A phenylalanine sat on a helix of the target, bacterial ribokinase, with a methionine for a neighbour and strands bearing hydrophobic side chains close by. Against this site lay a 74-residue helical minibinder. Every structure and binding outcome here came from computation rather than measurement.

Target sequence: MSAPRVVVVGSSNTDMVIKSKNLPRVGETVIGGEFFMAAGGKGANQAVAASRAGAHTTFVARLGDDMFGRKALENFQKEAINTDFLVIDREAPSGIALIFIDAQGENIISVAPGANARLSPEDVERAEEAISRADVTLMELEIALETVERAVEMASAAAGKVILNPAPGRKLPSSLLARIDFLTPNETEAALLTELTVDSNKAAERAGEKLRGLGVGAVIITRGRKGALIVADSVTHIPAKKVKAVDTVGAGDAFNGALAVAIAEGRELKEAVEFAAAAGALACTRYGAQPSMPSRKEIDEIMRT

Starting binder, the first baseline: SFKEALLEFLASGDPDLEEVLEAFVMLFVEEMFQPGDDDDDDPPEDIPEELLDIIQKIARAESPEEVRDLLKSL

Predicted starting complex, target first:
């Protein structure tokens, strides 16, 4: 059996992180701060997660012609991601996030999208053959909506499945939602999409049913420590794996990348979401986004417990 | 000053671009949030857009001379 084929269309960032005792404020000296850079962007995180979970992963994205873009490209190649459709933007810089974190874990974040904002329908069209052959095409919302719409149009016309991680939260047109096989909002994103309060099991079911009524094939609402809720022909609750969480930053991207792999392997939806939840839980036990993504072996091991 | 300190750092060795970015960010943070700088506004809720722009320009630089020219223009 050949490896499952996953195409990710999405963002890539370089995160620049400063840890200090206190968030910067006028009148307070920032002393003894710790600085590091880390690979980020939801698309990039999900592509790494899918690759580590065992897929042949193609990443369709834009990077700047700069040190950040070159480092990101090198990293994707080390992760065995197919980079044939990474576009080097000669005019826009690579996307970045500057993140300040205090001793209490509070943060200030600013994002300059850079080249991510220029990922275009035309860039996606150049990847048409990869998308048409993909078992799963996976997208998120850190890129232009028109580019997501084009990717969904192309992927939905092919034989594979379409997964949209609707993050960050925003309103989406029903014409887009009708083409989505699997939608993976968290509770806040589900509330935004449906204009419903999502604060209970029944409220989450109602939100999922509303999204199904708009044409979404199945809705998987992630609920953190409460696990995940599948709303399809029937409603199924998947309990969370109990782990000692140290950093949840990569959990959603680990979940979506692993879900894409499990769906691409042809697993039944309940089992696919269990696999994804296991990956998300493992990511919580480690610091960082991309460094926290578990290997296939690790996911399989925690699934046996 | 912030600018003078950074230019001195660049002159004191041959730092790679990542070291330059770290120095720039940390020195900018010290300058932006320095206590006792009089009529400064309340702290911003977000990191200034200008900082991100400069970081991106430094990341594009093809030579140390280009970085020095950029910083002098600040």
């Amino acid at each position: 059996m050949s490896a499952p084929r996953v195409v990710v269309v999405g963002s890539s960032n370089t995160d620049m992180v400063i840890k200090s005792k206190n968030l910067p404020r006028v009148g307070e000296t920032v002393i003894g701060g710790e600085f590091f850079m880390a690979a980020g962007g939801k698309g990039a995180n999900q592509a790494v997660a899918a690759s580590r979970a065992g897929a042949h992963t193609t990443f369709v994205a834009r990077l700047g012609d700069d040190m950040f873009g070159r480092k990101a490209l090198e990293n994707f190649q080390k992760e065995a991601i197919n980079t044939d459709f990474l576009v080097i933007d000669r005019e826009a810089p690579s996307g970045i996030a500057l993140i300040f974190i205090d001793a209490q874990g509070e943060n200030i974040i600013s994002v300059a999208p850079g080249a991510n904002a220029r990922l275009s329908p035309e860039d996606v069209e150049r990847a048409e053959e990869a998308i048409s052959r993909a078992d799963v095409t996976l997208m998120e919302l850190e890129i232009a909506l028109e580019t997501v719409e084009r990717a969904v149009e192309m992927a939905s016309a092919a034989a594979g499945k379409v997964i949209l991680n609707p993050a960050p939260g925003r309103k989406l047109p029903s014409s887009l939602l009708a083409r989505i096989d699997f939608l993976t909002p968290n509770e806040t994103e589900a509330a935004l999409l449906t204009e419903l309060t999502v604060d209970s099991n029944k409220a989450a079911e109602r939100a999922g049913e509303k999204l199904r009524g708009l044409g979404v094939g199945a809705v998987i609402i992630t609920r953190g420590r409460k696990g995940a809720l599948i709303v399809a022909d029937s409603v199924t609750h998947i309990p969370a794996k109990k782990v000692k969480a140290v950093d949840t930053v990569g959990a959603g991207d680990a979940f979506n990348g692993a879900l894409a792999v499990a769906i691409a392997e042809g697993r039944e939806l309940k089992e696919a979401v269990e696999f994804a939840a296991a990956a998300g839980a493992l990511a919580c036990t480690r610091y960082g986004a991309q460094p926290s993504m578990p290997s296939r072996k690790e996911i399989d091991e925690i699934m046996r417990t | 000053s912030f600018k003078e300190a950074l230019l001195e750092f660049l002159a004191s060795g041959d730092p790679d671009l990542e070291e330059v970015l770290e120095a720039f960010v940390m020195l900018f943070v010290e300058e932006m949030f320095q206590p006792g700088d009089d009529d400064d506004d309340d702290p911003p809720e977000d990191i200034p857009e200008e900082l991100l722009d400069i970081i991106q320009k430094i990341a594009r630089a093809e030579s140390p001379e280009e970085v020095r020219d950029l910083l002098k223009s600040l």

## I55K

The predicted interaction of the I55K variant lost a great deal of strength against the baseline. Binder I55, on helix 3, had nestled against target M16, F68 and I96, whereas the variant could not be placed reliably. Burying a charge there was probably too costly.

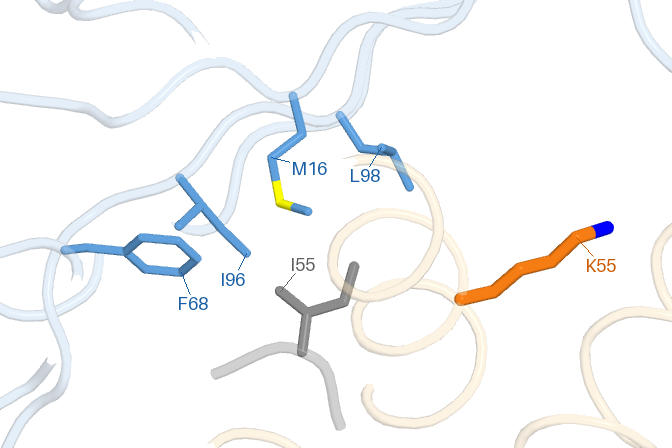
I55K, laid onto the earlier pose beside target M16, F68, I96 and L98, with the old side chain gray, the new one orange and target residues blue. Dashes in these pictures mark polar contacts in a single prediction; the text goes by what most predictions agree on, which may be fewer bonds.

## E30D, D40E and D42E

Under E30D, D40E and D42E, computed affinity hardly moved, and the baseline stayed. Binder positions 30 and 40 lost glancing contacts with target V30 and V26, respectively, while position 42 still grazed V26. All three swaps preserved charge at the interface's margin.

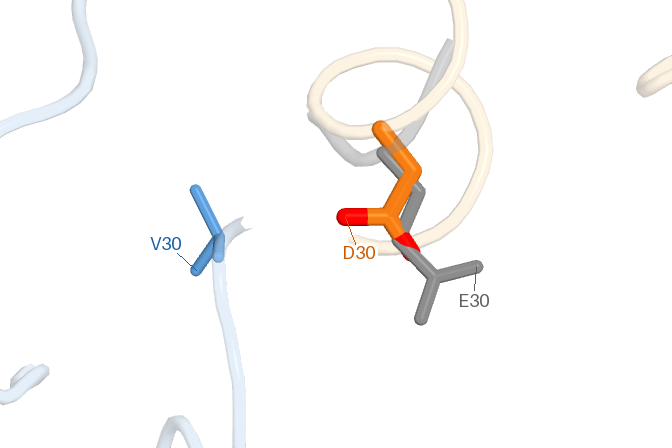
E30D beside target V30.

## E45K

For the E45K variant, predicted affinity stayed level, and the mutation was not kept. Either side chain only brushed target I108 from helix 3, perhaps too lightly for its charge to matter.

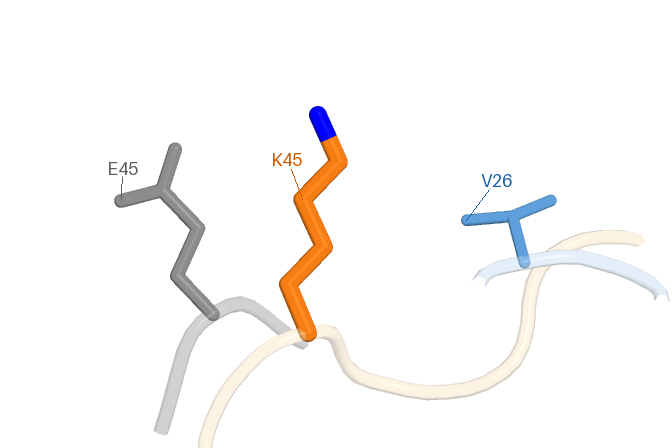
E45K near target V26, with the old binder laid onto the new pose.

## P35L, L52V and I55W

The P35L, L52V and I55W variant was predicted to bind far less tightly than the baseline, and no dependable pose emerged. Binder P35 had rested on target G27, and L52 had spanned target I96, L98 and S110 through A112. Tryptophan may have overfilled the space around position 55, though its effect was not isolated.

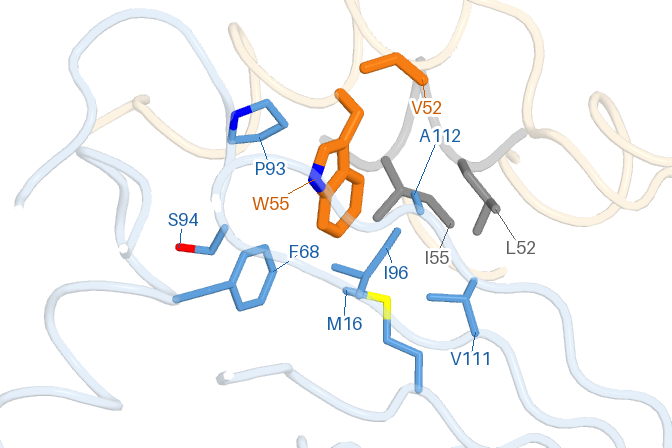
I55W and L52V among target M16, F68, I96, V111 and A112.

## I55M

I55M likely made a looser binder than the baseline, by the prediction. Methionine kept target M16 and reached L98 but gave up F68 and I96. Hydrophobicity alone seemed insufficient, with the branched isoleucine apparently fitting better than a flexible chain.

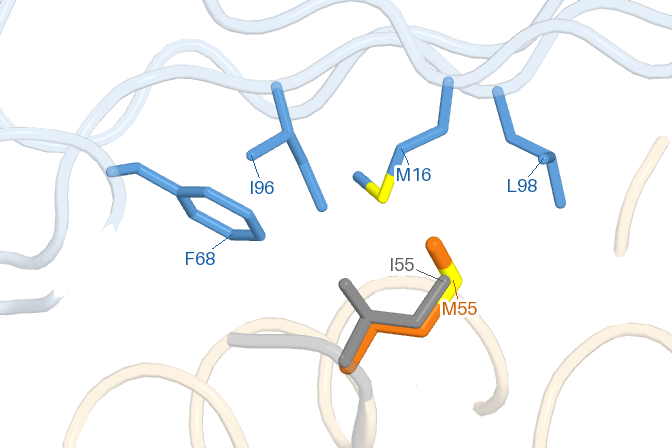
I55M with target M16, F68, I96 and L98.

## L21N, E22A and L52I

The binder with L21N, E22A and L52I fell far short of the baseline in modelled binding, and its placement was uncertain. On helix 2, L21 had leaned on target M67 and F68, and E22 on target F35. A polar asparagine plausibly suited that greasy patch poorly, but the three effects could not be separated.

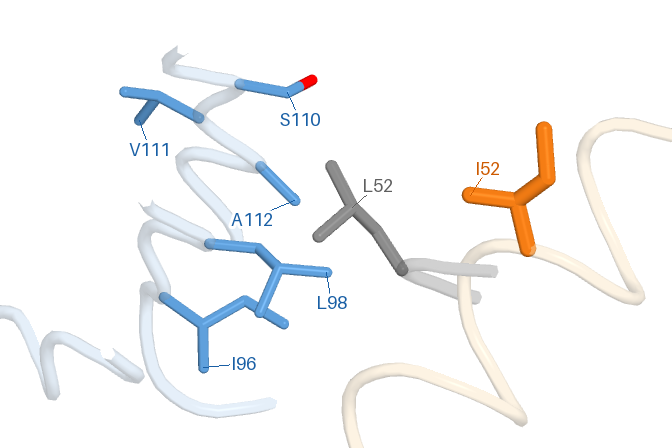
L52I, laid onto the earlier pose, with target I96, L98, S110, V111 and A112.

## P48V

The predicted interaction gained strength with P48V, which became the baseline. Proline had made no lasting contact from helix 3, while valine grazed target L98, F100 and S110. The pose shifted too: binder F33 traded target P24 for F100, binder P43 met target I108, and binder M26 and V29 each lost packing. Restoring a backbone amide to the helix may have helped, as may the reseating.

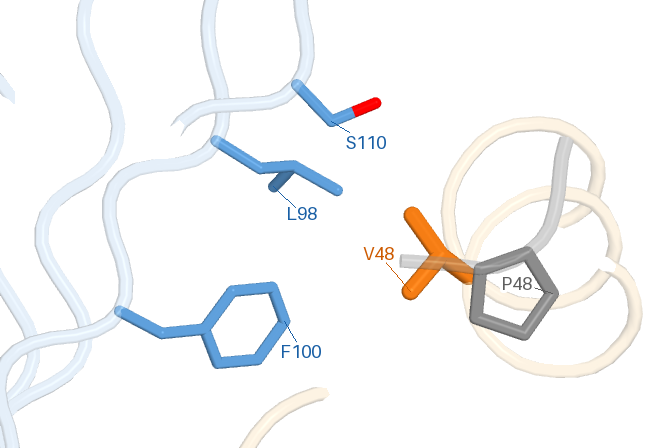
P48V beside target L98, F100 and S110.

## L21V, V25E and A59T

Under L21V, V25E and A59T, computed affinity dropped steeply, leaving no trustworthy pose. Binder L21 and A59 had both touched target M67 and F68, and binder V25 had covered target I18 and F35. Shortening at 21, buried charge at 25 or crowding at 59 could each have contributed.

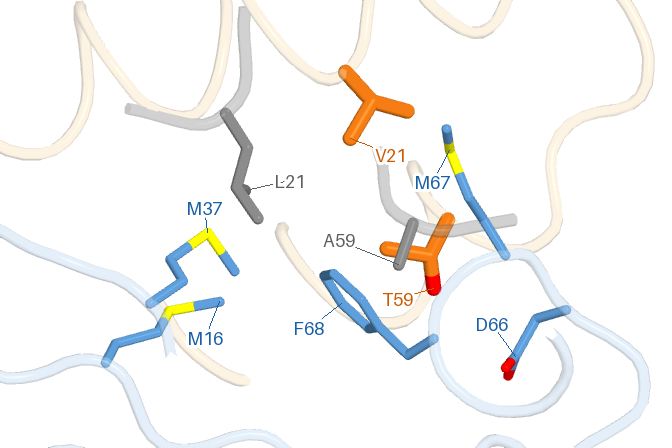
A59T and L21V with target M16, M37, D66, M67 and F68.

## V25F, V29T and L51I

For the V25F, V29T and L51I variant, predicted affinity fell far below the baseline. Binder F25 kept target I18 and F35 and added L98, binder T29 settled against target I18 and F100, and binder I51 still met target L98. Binder P43 lost target I108, but the contacts did not explain so large a fall.

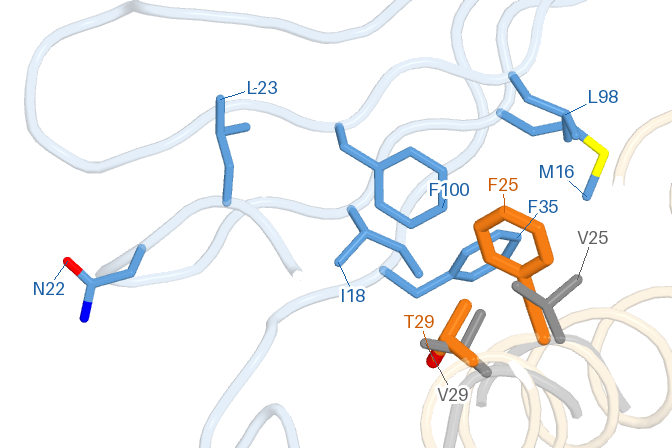
V25F and V29T among target I18, L23, F35, L98 and F100.

## L51I

The variant with L51I alone was predicted to bind less tightly than the baseline. Leucine had pressed against target L98, which isoleucine only skimmed, and contacts gained further along helix 3 did not compensate. Branching nearer the backbone probably suited this spot less well.

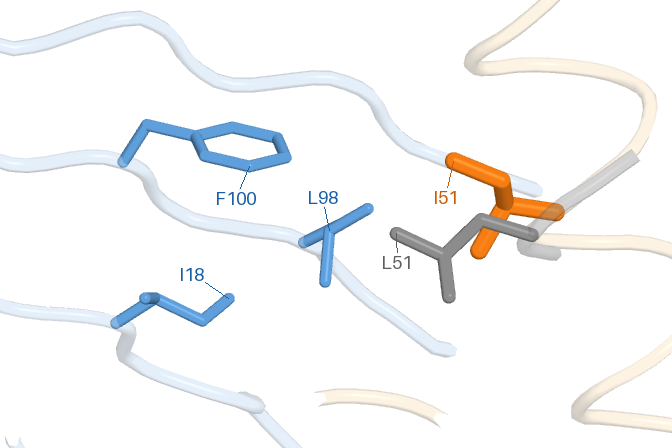
L51I with target I18, L98 and F100.

## L21F, D38E and D39Y

The binder with L21F, D38E and D39Y badly underperformed the baseline in computed binding. Loop positions 38 and 39 held no stable contact before or after. Binder F21 exchanged target M67 for M16, the pose moved, and binder A59 lost its packing against target M67. The larger ring may have displaced the binder, although it was not tested alone.

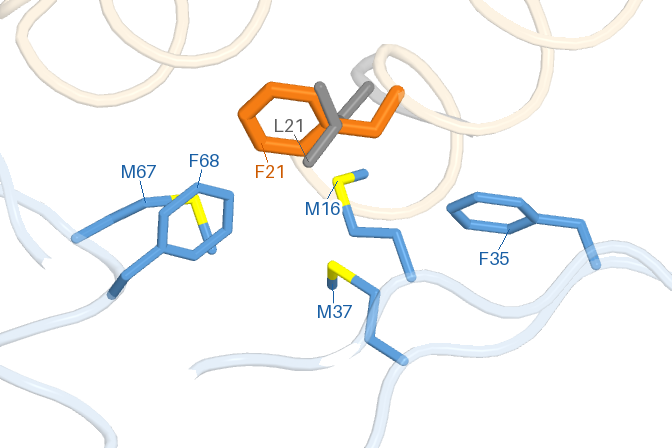
L21F among target M16, F35, M37, M67 and F68.

## L52I

With L52I alone, the modelled interaction grew stronger, and the mutation joined P48V in the baseline. Leucine had touched target I96, L98 and A112, and isoleucine kept only I96, so contacts did not account for the gain. The result cast suspicion on L21N or E22A in the earlier triple, though that variant had a different baseline.

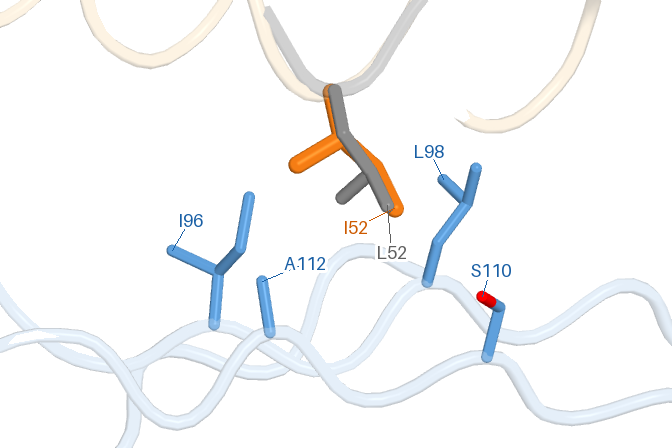
L52I beside target I96, L98, S110 and A112.

## Q56W, A59G and E62R

Under Q56W, A59G and E62R, predicted affinity moved upward, and all three were carried forward. Binder Q56 had lain against target P93; tryptophan also covered target I96, A112 and G114 and hydrogen-bonded to the S94 backbone. Binder G59 gave up packing against target M67 and F68 but kept the main-chain hydrogen bond to M67.

In the binder's following loop, where E62 had been unengaged, R62 formed a salt bridge with target D65, albeit near the like charge of target R70. The broad indole and the ion pair were both plausible contributors, but neither was isolated.

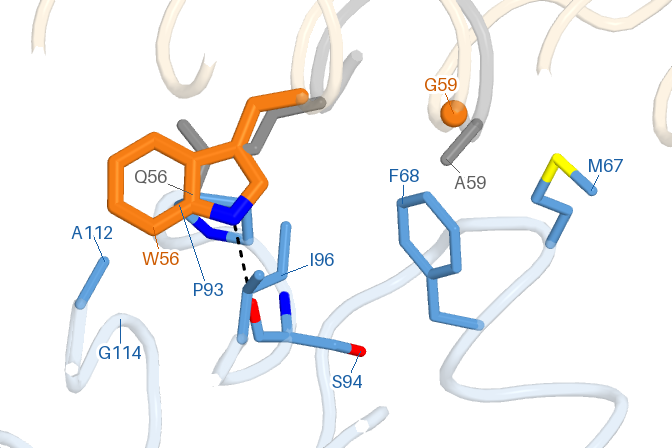
Q56W and A59G with target M67, F68, P93, S94, I96, A112 and G114.

## P44F

For the P44F variant, computed affinity held level, so the baseline stood. Unlike proline, the phenylalanine reached from the loop to target P24 and I108. Binder F33 moved from target F100 to V26, G27 and V30, and binder D42 lost target I108, so gains and losses may have cancelled.

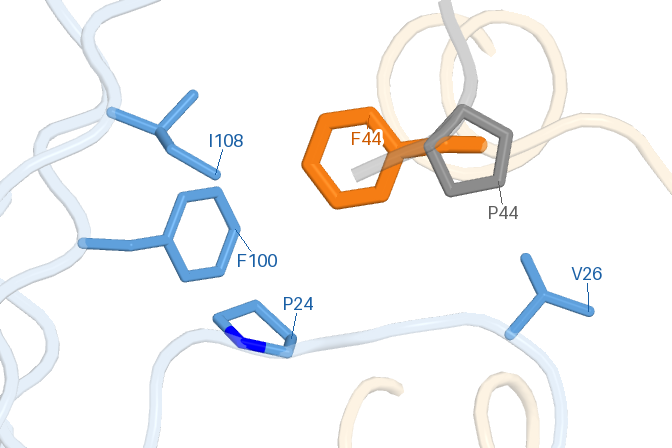
P44F with target P24, V26, F100 and I108.

## E18D

The E18D variant was predicted to bind about as tightly as the baseline and was not adopted. Glutamate had stretched from helix 2 along target M37 and M67. The shorter aspartate instead formed a salt bridge with target K71, apparently an even trade.

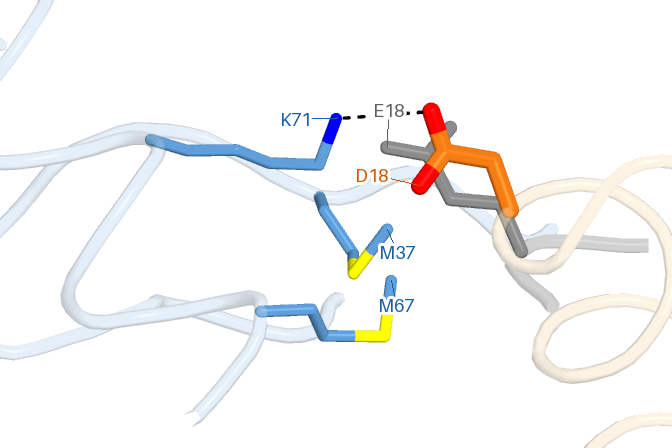
E18D beside target M37, M67 and K71.

## E18R, D38N and R62L

E18R, D38N and R62L together were expected to make a much looser binder than the baseline. Binder R18 kept target M37 but lost M67, and binder position 38 remained unengaged. Binder L62 forfeited the salt bridge to target D65 and merely brushed R70. That loss, or a positive charge introduced near target K71, may have been responsible.

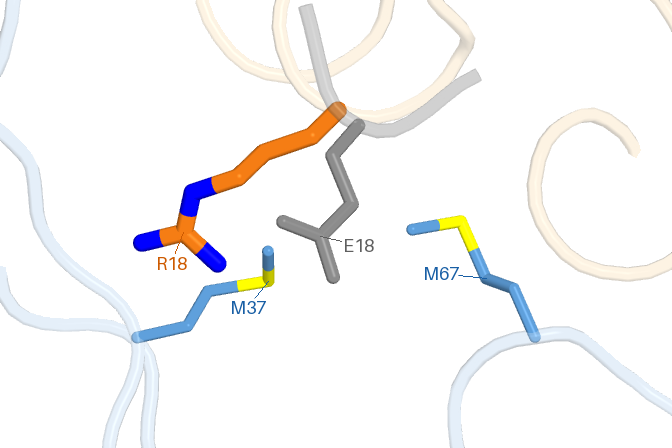
E18R with target M37 and M67.

## E30D

The binder with E30D roughly matched the baseline in predicted affinity, and the mutation was left out. Shortening this helix 2 side chain removed only a faint contact with target L23, which seemed dispensable.

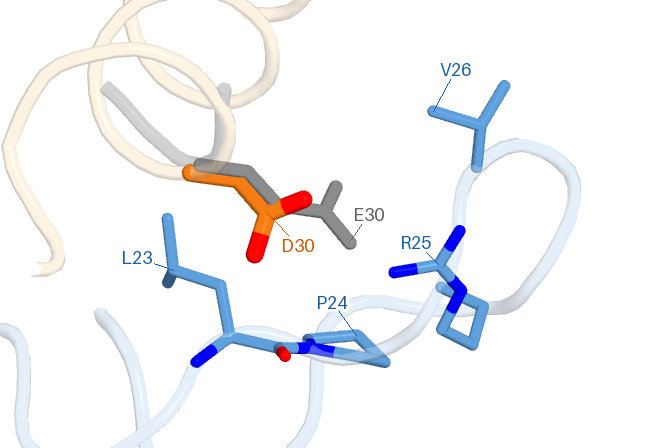
E30D near target L23, P24, R25 and V26.

## What the target wanted

The best design overall carried P48V, L52I, Q56W, A59G and E62R. It had a confidently modelled interface and was predicted to bind far better than the start.

Final sequence: SFKEALLEFLASGDPDLEEVLEAFVMLFVEEMFQPGDDDDDDPPEDIVEELIDIIWKIGRARSPEEVRDLLKSL

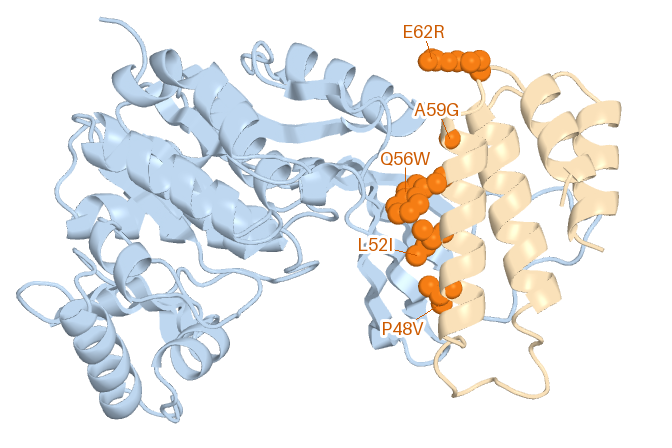
The final complex, with the target pale blue, the binder pale orange and side chains that differ from the start as orange spheres.

The predictions favored a closely fitted aliphatic core. On binder helix 3, that meant I55 against target M16, F68 and I96, leucine at 51 and isoleucine at 52 by target L98, and valine at 48 by target F100. On helix 2, L21 covered target M37 and F68, and V25 covered target I18 and F35, though these two binder positions were only ever mutated alongside others.

At the rim, the predictions favored a combination: tryptophan at 56 over target P93 and I96, glycine at 59 against the target M67 backbone, and arginine at 62 facing target D65. Binder positions 30, 40, 42, 44 and 45 tolerated the swaps tried, and position 18 accepted either acid. The designs to avoid, by these predictions, put charged, polar or aromatic side chains at 21, 25 or 55, or changed hydrophobic shape as I55M and L51I did.